Engineer: The target is an ABM domain-containing protein from Actinomycetota: MAIAVLVDNPAGSQEVYEKVRAQLGLDAPPGGIFHAAGPSPNGGWRVMEVWESEEDARRFREERLMPAFDAAGVPRPPSPPEIWQLHNYMT

The starting binder is a nanobody: EVQLVESGGGLVQPGGSLTLSCAASGFSVRGQEAAWYRQAPGKKRELVAFISPYDRGSYMDSVKGRFTISRDNAKNSVYLQMNSLRAEDTAVYYCAAQLEGPNRASWGQGTLVTVSS

In silico complex, binder last:
């Protein structure tokens, strides 16, 4: 069942986001369906994603995303993502 | 009909320079992420250079100061300027660019760069 991921990073910014993107590159993550990112209405940076499974999202976060934060020289997000199951999504 | 075509590879001596070009058709490179990758025989493909939607370049450590990624929106092209080339830069170089739509990138077929005396 597809899942949604929401990350609000108070220390995030366009500059931080782009540095992390540069480490991740353009290789499609297995199980990734949708990705959107921008300034959070509450300050900081917000990422919204849809994944085929929670396992795919967890694997990407642990194996690629967190190392990309480290390689970019920026702090990892302080809070875990919010995750919930999706009944439906449309793109 | 979406296509990236690399060109500019060839044989060059150590210390030499090459400019790789990546021409896009079927979509615009304006405002898109793009990158150059390379793959040497028997090795995993590695990210060499990345350009943000705002034309900020970033590079793997071994090429910093020697390689420059850039974009020309009028020519719908992405470039990699390679200076001070070394034998270890020998590889097939691939261009990639983010497409419109979810989780998609287009990849070229590659251009061979050989750095040899």
């Amino acid at each position: 069942m597809a899942i949604a991921v929401l990350v609000d990073n108070p220390a995030g910014s366009q500059e931080v986001y782009e540095k992390v993107r540069a480490q991740l590159g353009l290789d499609a993550p297995p199980g990734g369906i949708f990705h959107a990112a921008g300034p959070s209405p509450n300050g900081g940076w917000r990422v919204m994603e849809v994944w085929e499974s929670e396992e795919d999202a967890r694997r990407f976060r642990e194996e690629r995303l967190m190392p990309a934060f480290d390689a970019a020289g920026v702090p990892r997000p302080p809070s875990p993502p919010e995750i919930w199951q999706l009944h439906n999504y449309m793109t | 009909e979406v296509q990236l075509v690399e060109s500019g590879g060839g044989l060059v001596q150590p210390g030499g320079s090459l400019t790789l070009s990546c021409a896009a058709s079927g979509f615009s490179v304006r405002g898109q992420e793009a990158a150059w990758y390379r793959q040497a025989p028997g090795k995993k493909r590695e990210l060499v250079a990345f350009i943000s939607p705002y034309d900020r370049g970033s590079y793997m450590d071994s090429v910093k100061g020697r390689f420059t990624i850039s974009r020309d929106n009028a020519k719908n092209s992405v470039y990699l300027q390679m200076n001070s080339l070394r034998a270890e830069d020998t590889a097939v170089y691939y261009c990639a660019a983010q497409l419109e739509g979810p989780n998609r990138a287009s990849w070229g077929q590659g251009t061979l760069v050989t750095v040899s005396s």

How does it sit on the target?

Analyst: All structures and binding outcomes here are computed, not measured. Numbering runs sequentially along each chain, with no antibody scheme. In the binder's CDR2, F50 rests on target R21 and A22, S52 on E18, and Y54 on Q14 and E18, all on a helical surface. Binder E33, in CDR1, forms a salt bridge with target R21 and touches the loop residue L26. From the framework, Y37 hydrogen-bonds to the backbone of L26, R45 pairs with target D27, and W107 lies against that aspartate. In CDR3, N103 hydrogen-bonds to the backbone of target G32.

Engineer: Does F50P make this a weaker binder?

Analyst: Yes, it is predicted to be far weaker. The phenylalanine covers target R21 and A22, whereas the mutant has no reliable pose. Proline removes the aromatic ring and may also distort the binder's strand.

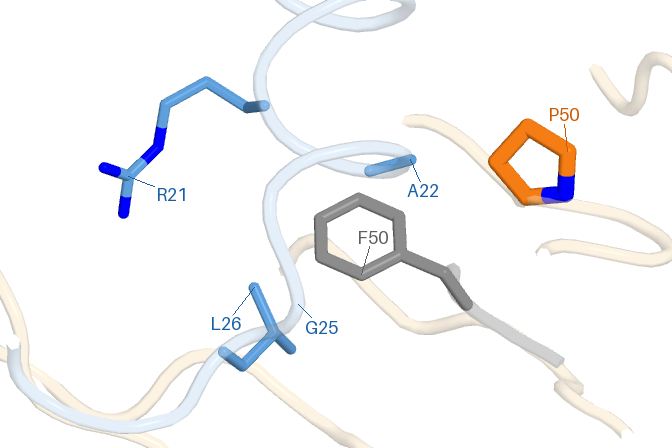
F50P near target R21, A22 and L26, with the old side chain gray, the new one orange and target residues blue. Here and below, any dashes link polar atoms that lie close in one sampled model; only those that persist from model to model count as bonds in the text.

Engineer: Does E33Y show enhanced affinity over the incumbent, still the starting design?

Analyst: No, predicted affinity is comparable. Tyrosine gives up the salt bridge to target R21 and the L26 contact, but hydrogen-bonds to E18 and lies against E18 and R21. With extra packing elsewhere, the trade seems to break even. E33 stays.

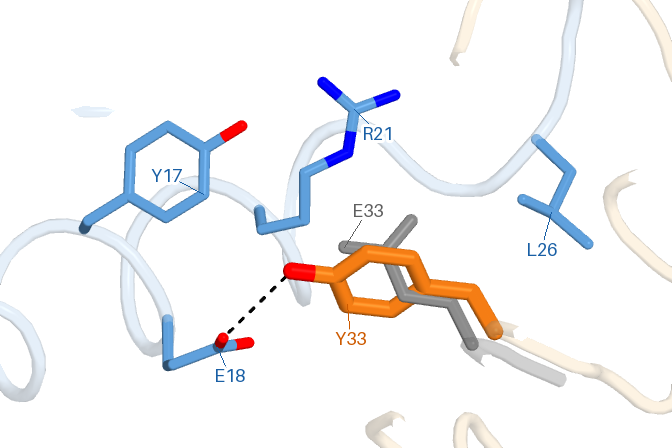
E33Y beside target E18, R21 and L26.

Engineer: How does A105L look for binding?

Analyst: Poor; modelled binding deteriorates. This CDR3 alanine only grazes target L26, and with leucine the binder's placement becomes uncertain. There may be less room than that light contact suggests.

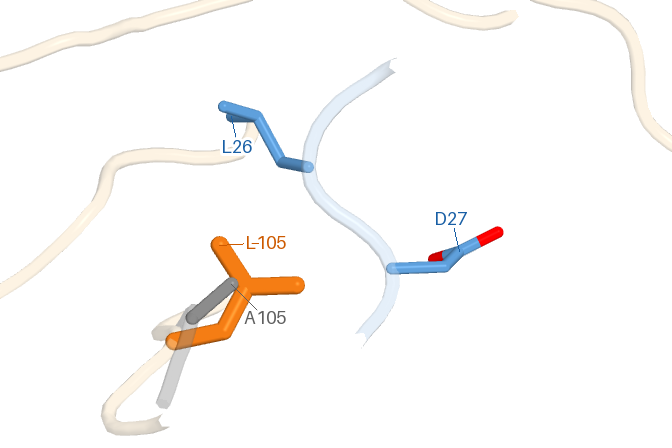
A105L with target L26 and D27.

Engineer: Does N103W weaken binding?

Analyst: No, it is predicted to strengthen it. The backbone hydrogen bond to target G32 gives way to packing across P29, G32, I33, F34, H35, E49 and W51. The broad indole probably buries a partly nonpolar patch of loop and strands that asparagine cannot cover. This mutant becomes the incumbent.

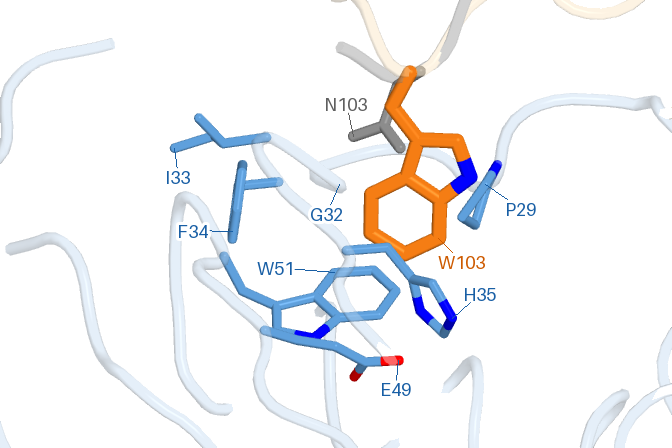
N103W among target P29, G32, I33, F34, H35, E49 and W51.

Engineer: Does E33D enhance affinity over that incumbent?

Analyst: No, computed affinity is diminished. Aspartate keeps the salt bridge with target R21 but loses L26, although binder Y37 and F50 gain contacts on that loop. Glutamate's extra length seems to let it serve both partners.

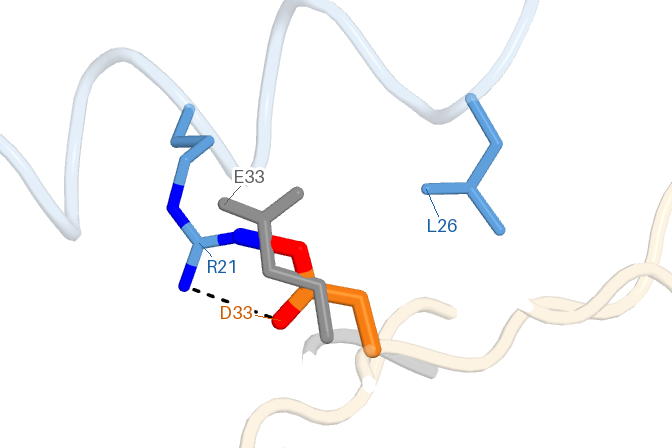
E33D with target R21 and L26.

Engineer: How do S52L and R56K look together?

Analyst: Unfavorable; predicted binding declines. In the incumbent, binder S52 hydrogen-bonds to target E18 and binder R56 forms a salt bridge with it. Leucine keeps only the packing, and lysine makes no lasting contact. Depriving the carboxylate of both partners probably outweighs packing gained elsewhere, though neither substitution can be blamed alone.

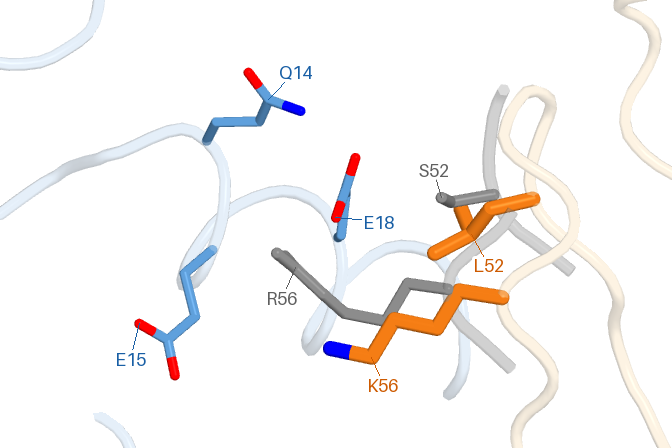
S52L and R56K near target Q14, E15 and E18.

Engineer: Is the binder weaker with A105V?

Analyst: Yes, weaker in the prediction. The incumbent's alanine sits against target L26, as does valine, and binder W103 adds a contact with target A28. The contacts don't explain the loss, though leucine's result also suggests a preference for something small.

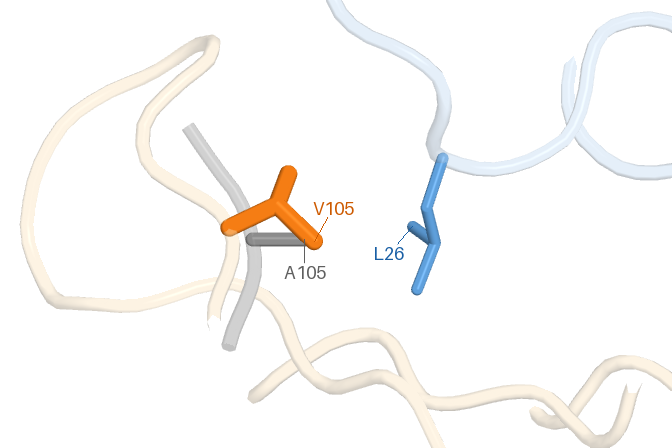
A105V beside target L26.

Engineer: Does the mutant with F50E and A105I have enhanced affinity?

Analyst: No, expected affinity is greatly diminished. The original residues touch target R21, A22 and L26, while the mutant finds no dependable pose. Losing the aromatic face or crowding position 105 could each be responsible.

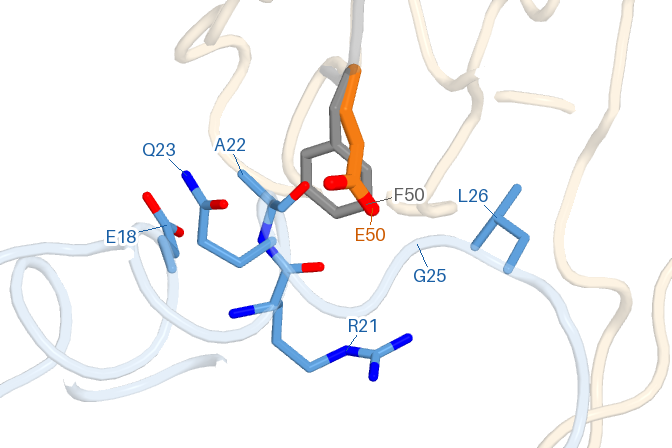
F50E, laid onto the earlier design's pose, near target E18, R21, A22 and L26.

Engineer: How does A96K look?

Analyst: Very poor; computed binding deteriorates sharply. Like the alanine, lysine touches target L26. It adds a salt bridge to target D27, but binder R45 loses its own bridge to that residue. The new charge appears to displace an existing partner, so counting it as a gain would mislead.

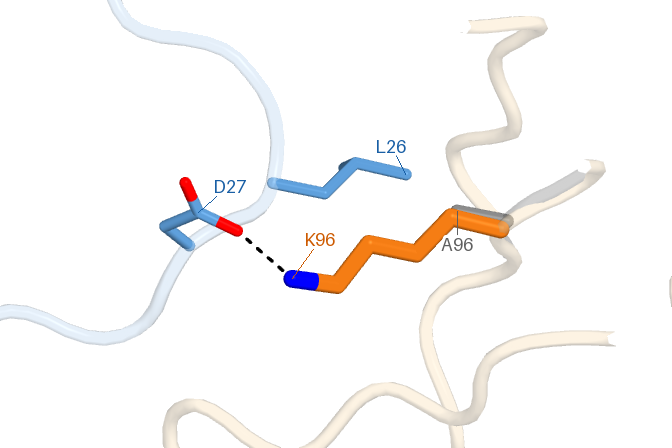
A96K with target L26 and D27.

Engineer: Does E33Q make it a weaker binder?

Analyst: Yes, far weaker by prediction. Glutamine still touches target L26, but the salt bridge to R21 disappears, and binder A35 loses its contact with L26. Since glutamine is nearly glutamate's size, the missing charge is the likely cause. Tyrosine, also neutral, presumably compensates through its new contacts.

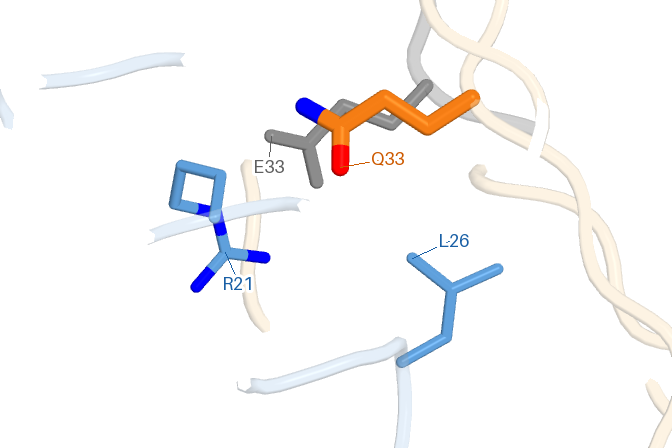
E33Q beside target R21 and L26.

Engineer: Does A96F improve affinity over the incumbent?

Analyst: No, predicted affinity falls steeply. Alanine fits against target L26, and with phenylalanine no convincing complex emerges. Taken with lysine, this suggests the position has little room for bulk.

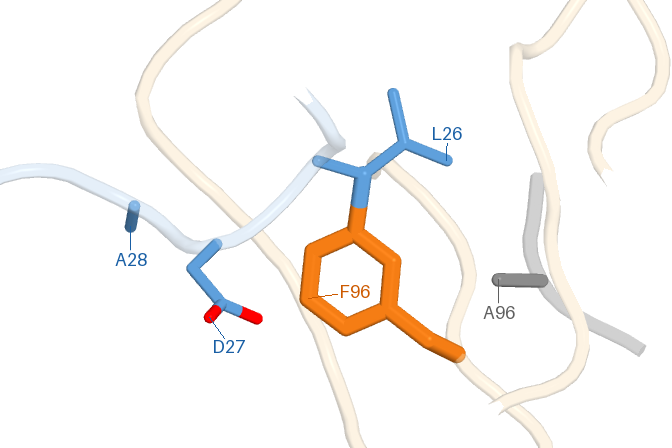
A96F near target L26, D27 and A28.

Engineer: How does S52K look for binding?

Analyst: Very poor; modelled binding is far worse. Serine hydrogen-bonds to target E18 at close range, and the lysine mutant cannot be placed with confidence. A complementary charge probably helps little when the side chain is too long for the space.

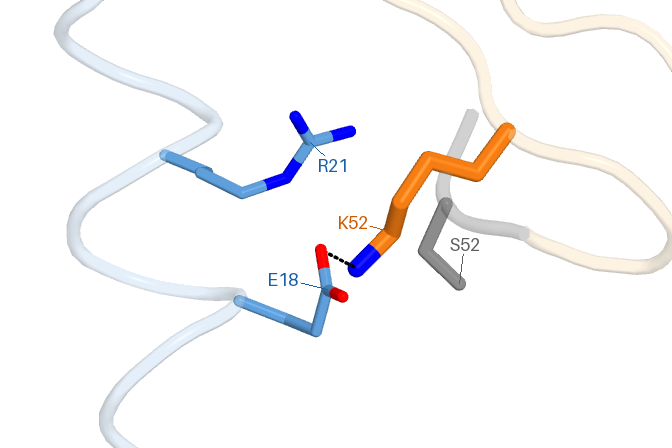
S52K with target E18 and R21.

Engineer: Does A35R weaken the binder?

Analyst: Yes, it is predicted to bind far more weakly. Binder A35 is another alanine against target L26, and arginine leaves the pose unresolved. A long, charged side chain seems ill suited to the snug space around that leucine.

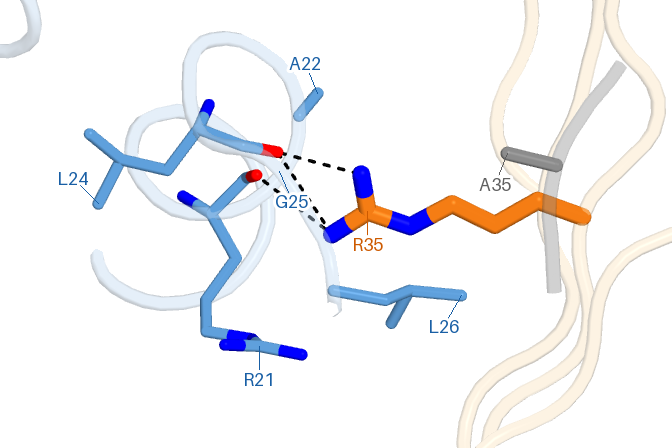
A35R near target R21, A22, G25 and L26.

Engineer: Do S52Y and W103I together enhance affinity?

Analyst: No, computed affinity is much diminished. The incumbent uses these positions to hydrogen-bond to target E18 and cover the patch around F34, and the mutant has no trustworthy pose. Tyrosine may crowd one site while isoleucine underfills the other, but their effects cannot be separated.

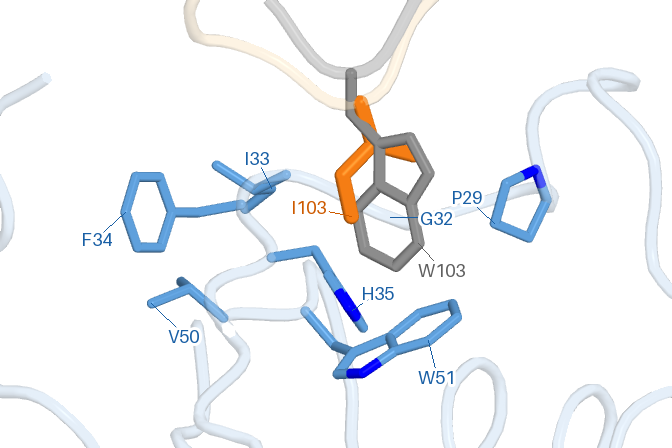
W103I among target P29, F34, H35 and W51.

Engineer: How does R56Q look?

Analyst: Unremarkable, with predicted binding about unchanged. Glutamine loses the salt bridge to target E18, and binder E33 now lies close to that like charge. Both sound costly, so the contacts don't explain the tolerance, but the bridge appears dispensable. R56 stays.

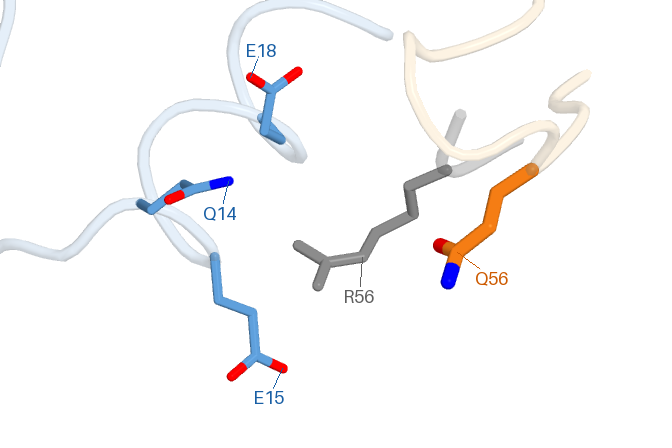
R56Q near target Q14, E15 and E18.

Engineer: Does P102R make binding weaker?

Analyst: No, stronger in the prediction. Neither proline nor arginine holds a steady contact with the target, so no direct interaction accounts for it. A change in CDR3 flexibility beside W103 is one possibility. The incumbent now carries P102R and N103W.

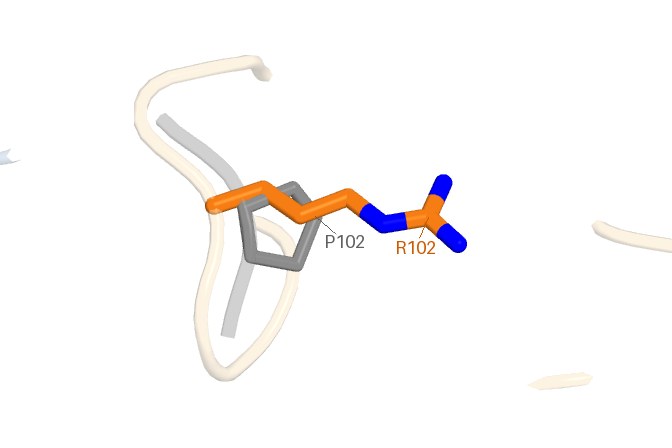
P102R, with no target residue close enough to be drawn.

Engineer: Does the mutant with F50W and Y54S show enhanced affinity?

Analyst: Yes, predicted affinity is enhanced. Tryptophan keeps the contacts with target R21 and A22 and extends to E18. Serine hydrogen-bonds to target Q14, where the incumbent's tyrosine only brushes Q14 and E18. Either could help, and both pass into the new incumbent.

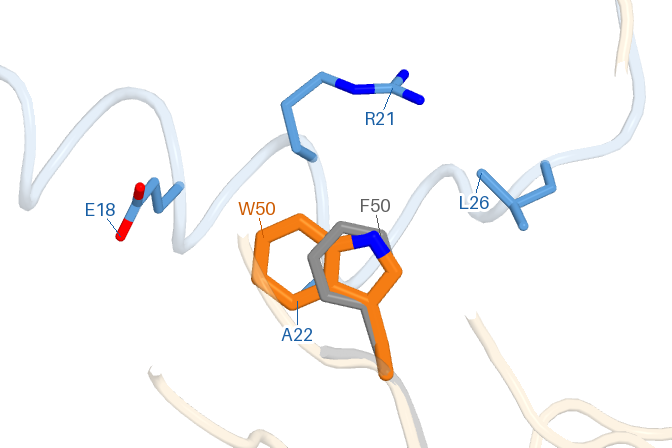
F50W beside target E18, R21, A22 and L26.

Engineer: How does S52T look for binding?

Analyst: Very poor; modelled binding drops sharply. Threonine still touches target E18 but loses the hydrogen bond, despite having a hydroxyl. Binder W50 also loses target E18, and binder A96 loses target L26. The added methyl may turn the hydroxyl away and shift the wider interface.

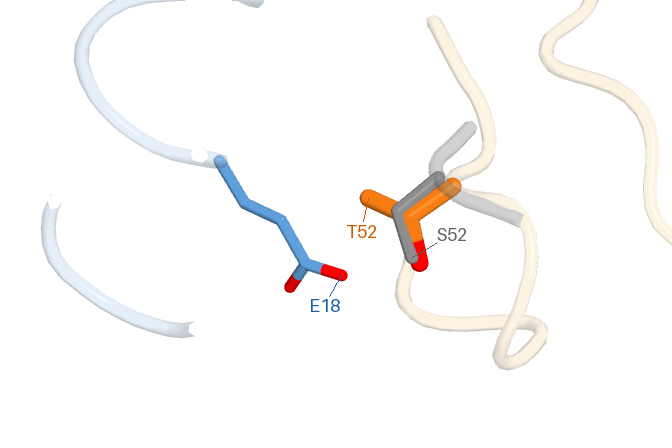
S52T beside target E18.

Engineer: Does W50F make this a weaker binder?

Analyst: No, predicted binding is essentially unchanged. Phenylalanine keeps target R21 and A22 and exchanges E18 for G25 and L26, while binder S54 gains a hydrogen bond to E18. Either ring seems adequate, which points to Y54S as the likelier source of the paired gain. W50 stays.

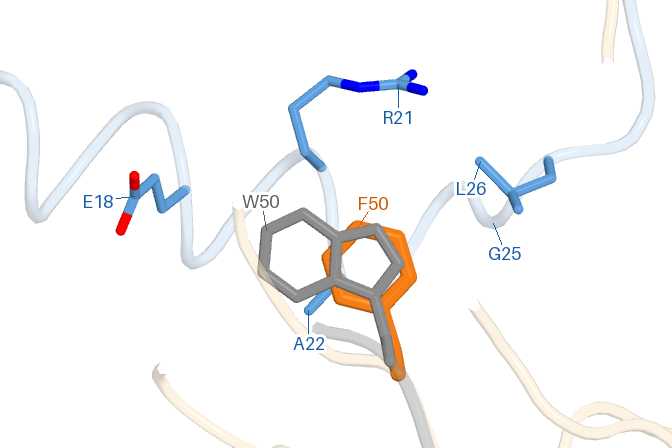
W50F with target E18, R21, A22, G25 and L26.

Engineer: Which design is best overall?

Analyst: The one carrying F50W, Y54S, P102R and N103W. Its interface is modelled confidently, and it is predicted to bind far better than the start: EVQLVESGGGLVQPGGSLTLSCAASGFSVRGQEAAWYRQAPGKKRELVAWISPSDRGSYMDSVKGRFTISRDNAKNSVYLQMNSLRAEDTAVYYCAAQLEGRWRASWGQGTLVTVSS

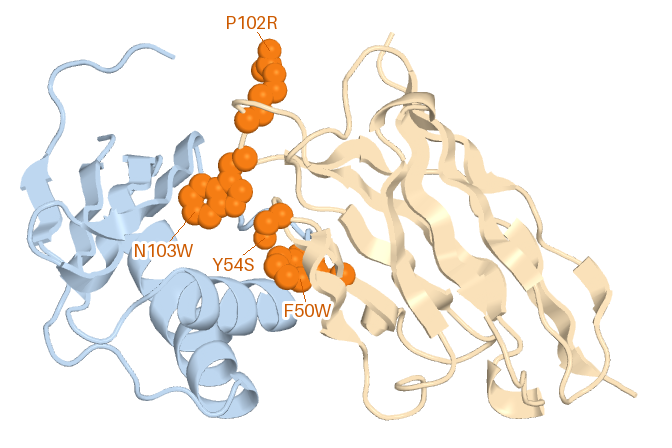
The final complex, with the target pale blue, the binder pale orange and side chains that differ from the start as orange spheres.

Engineer: What does this target want from a binder?

Analyst: The predictions favor a broad aromatic side chain, tryptophan, at binder position 103, covering the target patch around F34, H35 and W51. Next to it, arginine does better than proline at 102, for unclear reasons.

Along the target's helical surface, they favor phenylalanine or tryptophan at binder position 50, serine at 52 to hydrogen-bond to target E18, and probably serine at 54 for target Q14. Glutamate at binder position 33 reaches both target R21 and L26, with tyrosine a comparable alternative. The salt bridge from binder R56 seems optional.

Around target L26, they favor alanines at binder positions 35, 96 and 105. Framework Y37, R45 and W107 also hold that loop, though no substitution tests them. The changes to avoid, by these predictions, are enlarging those alanines or S52, putting proline at 50, and replacing E33 with aspartate or glutamine.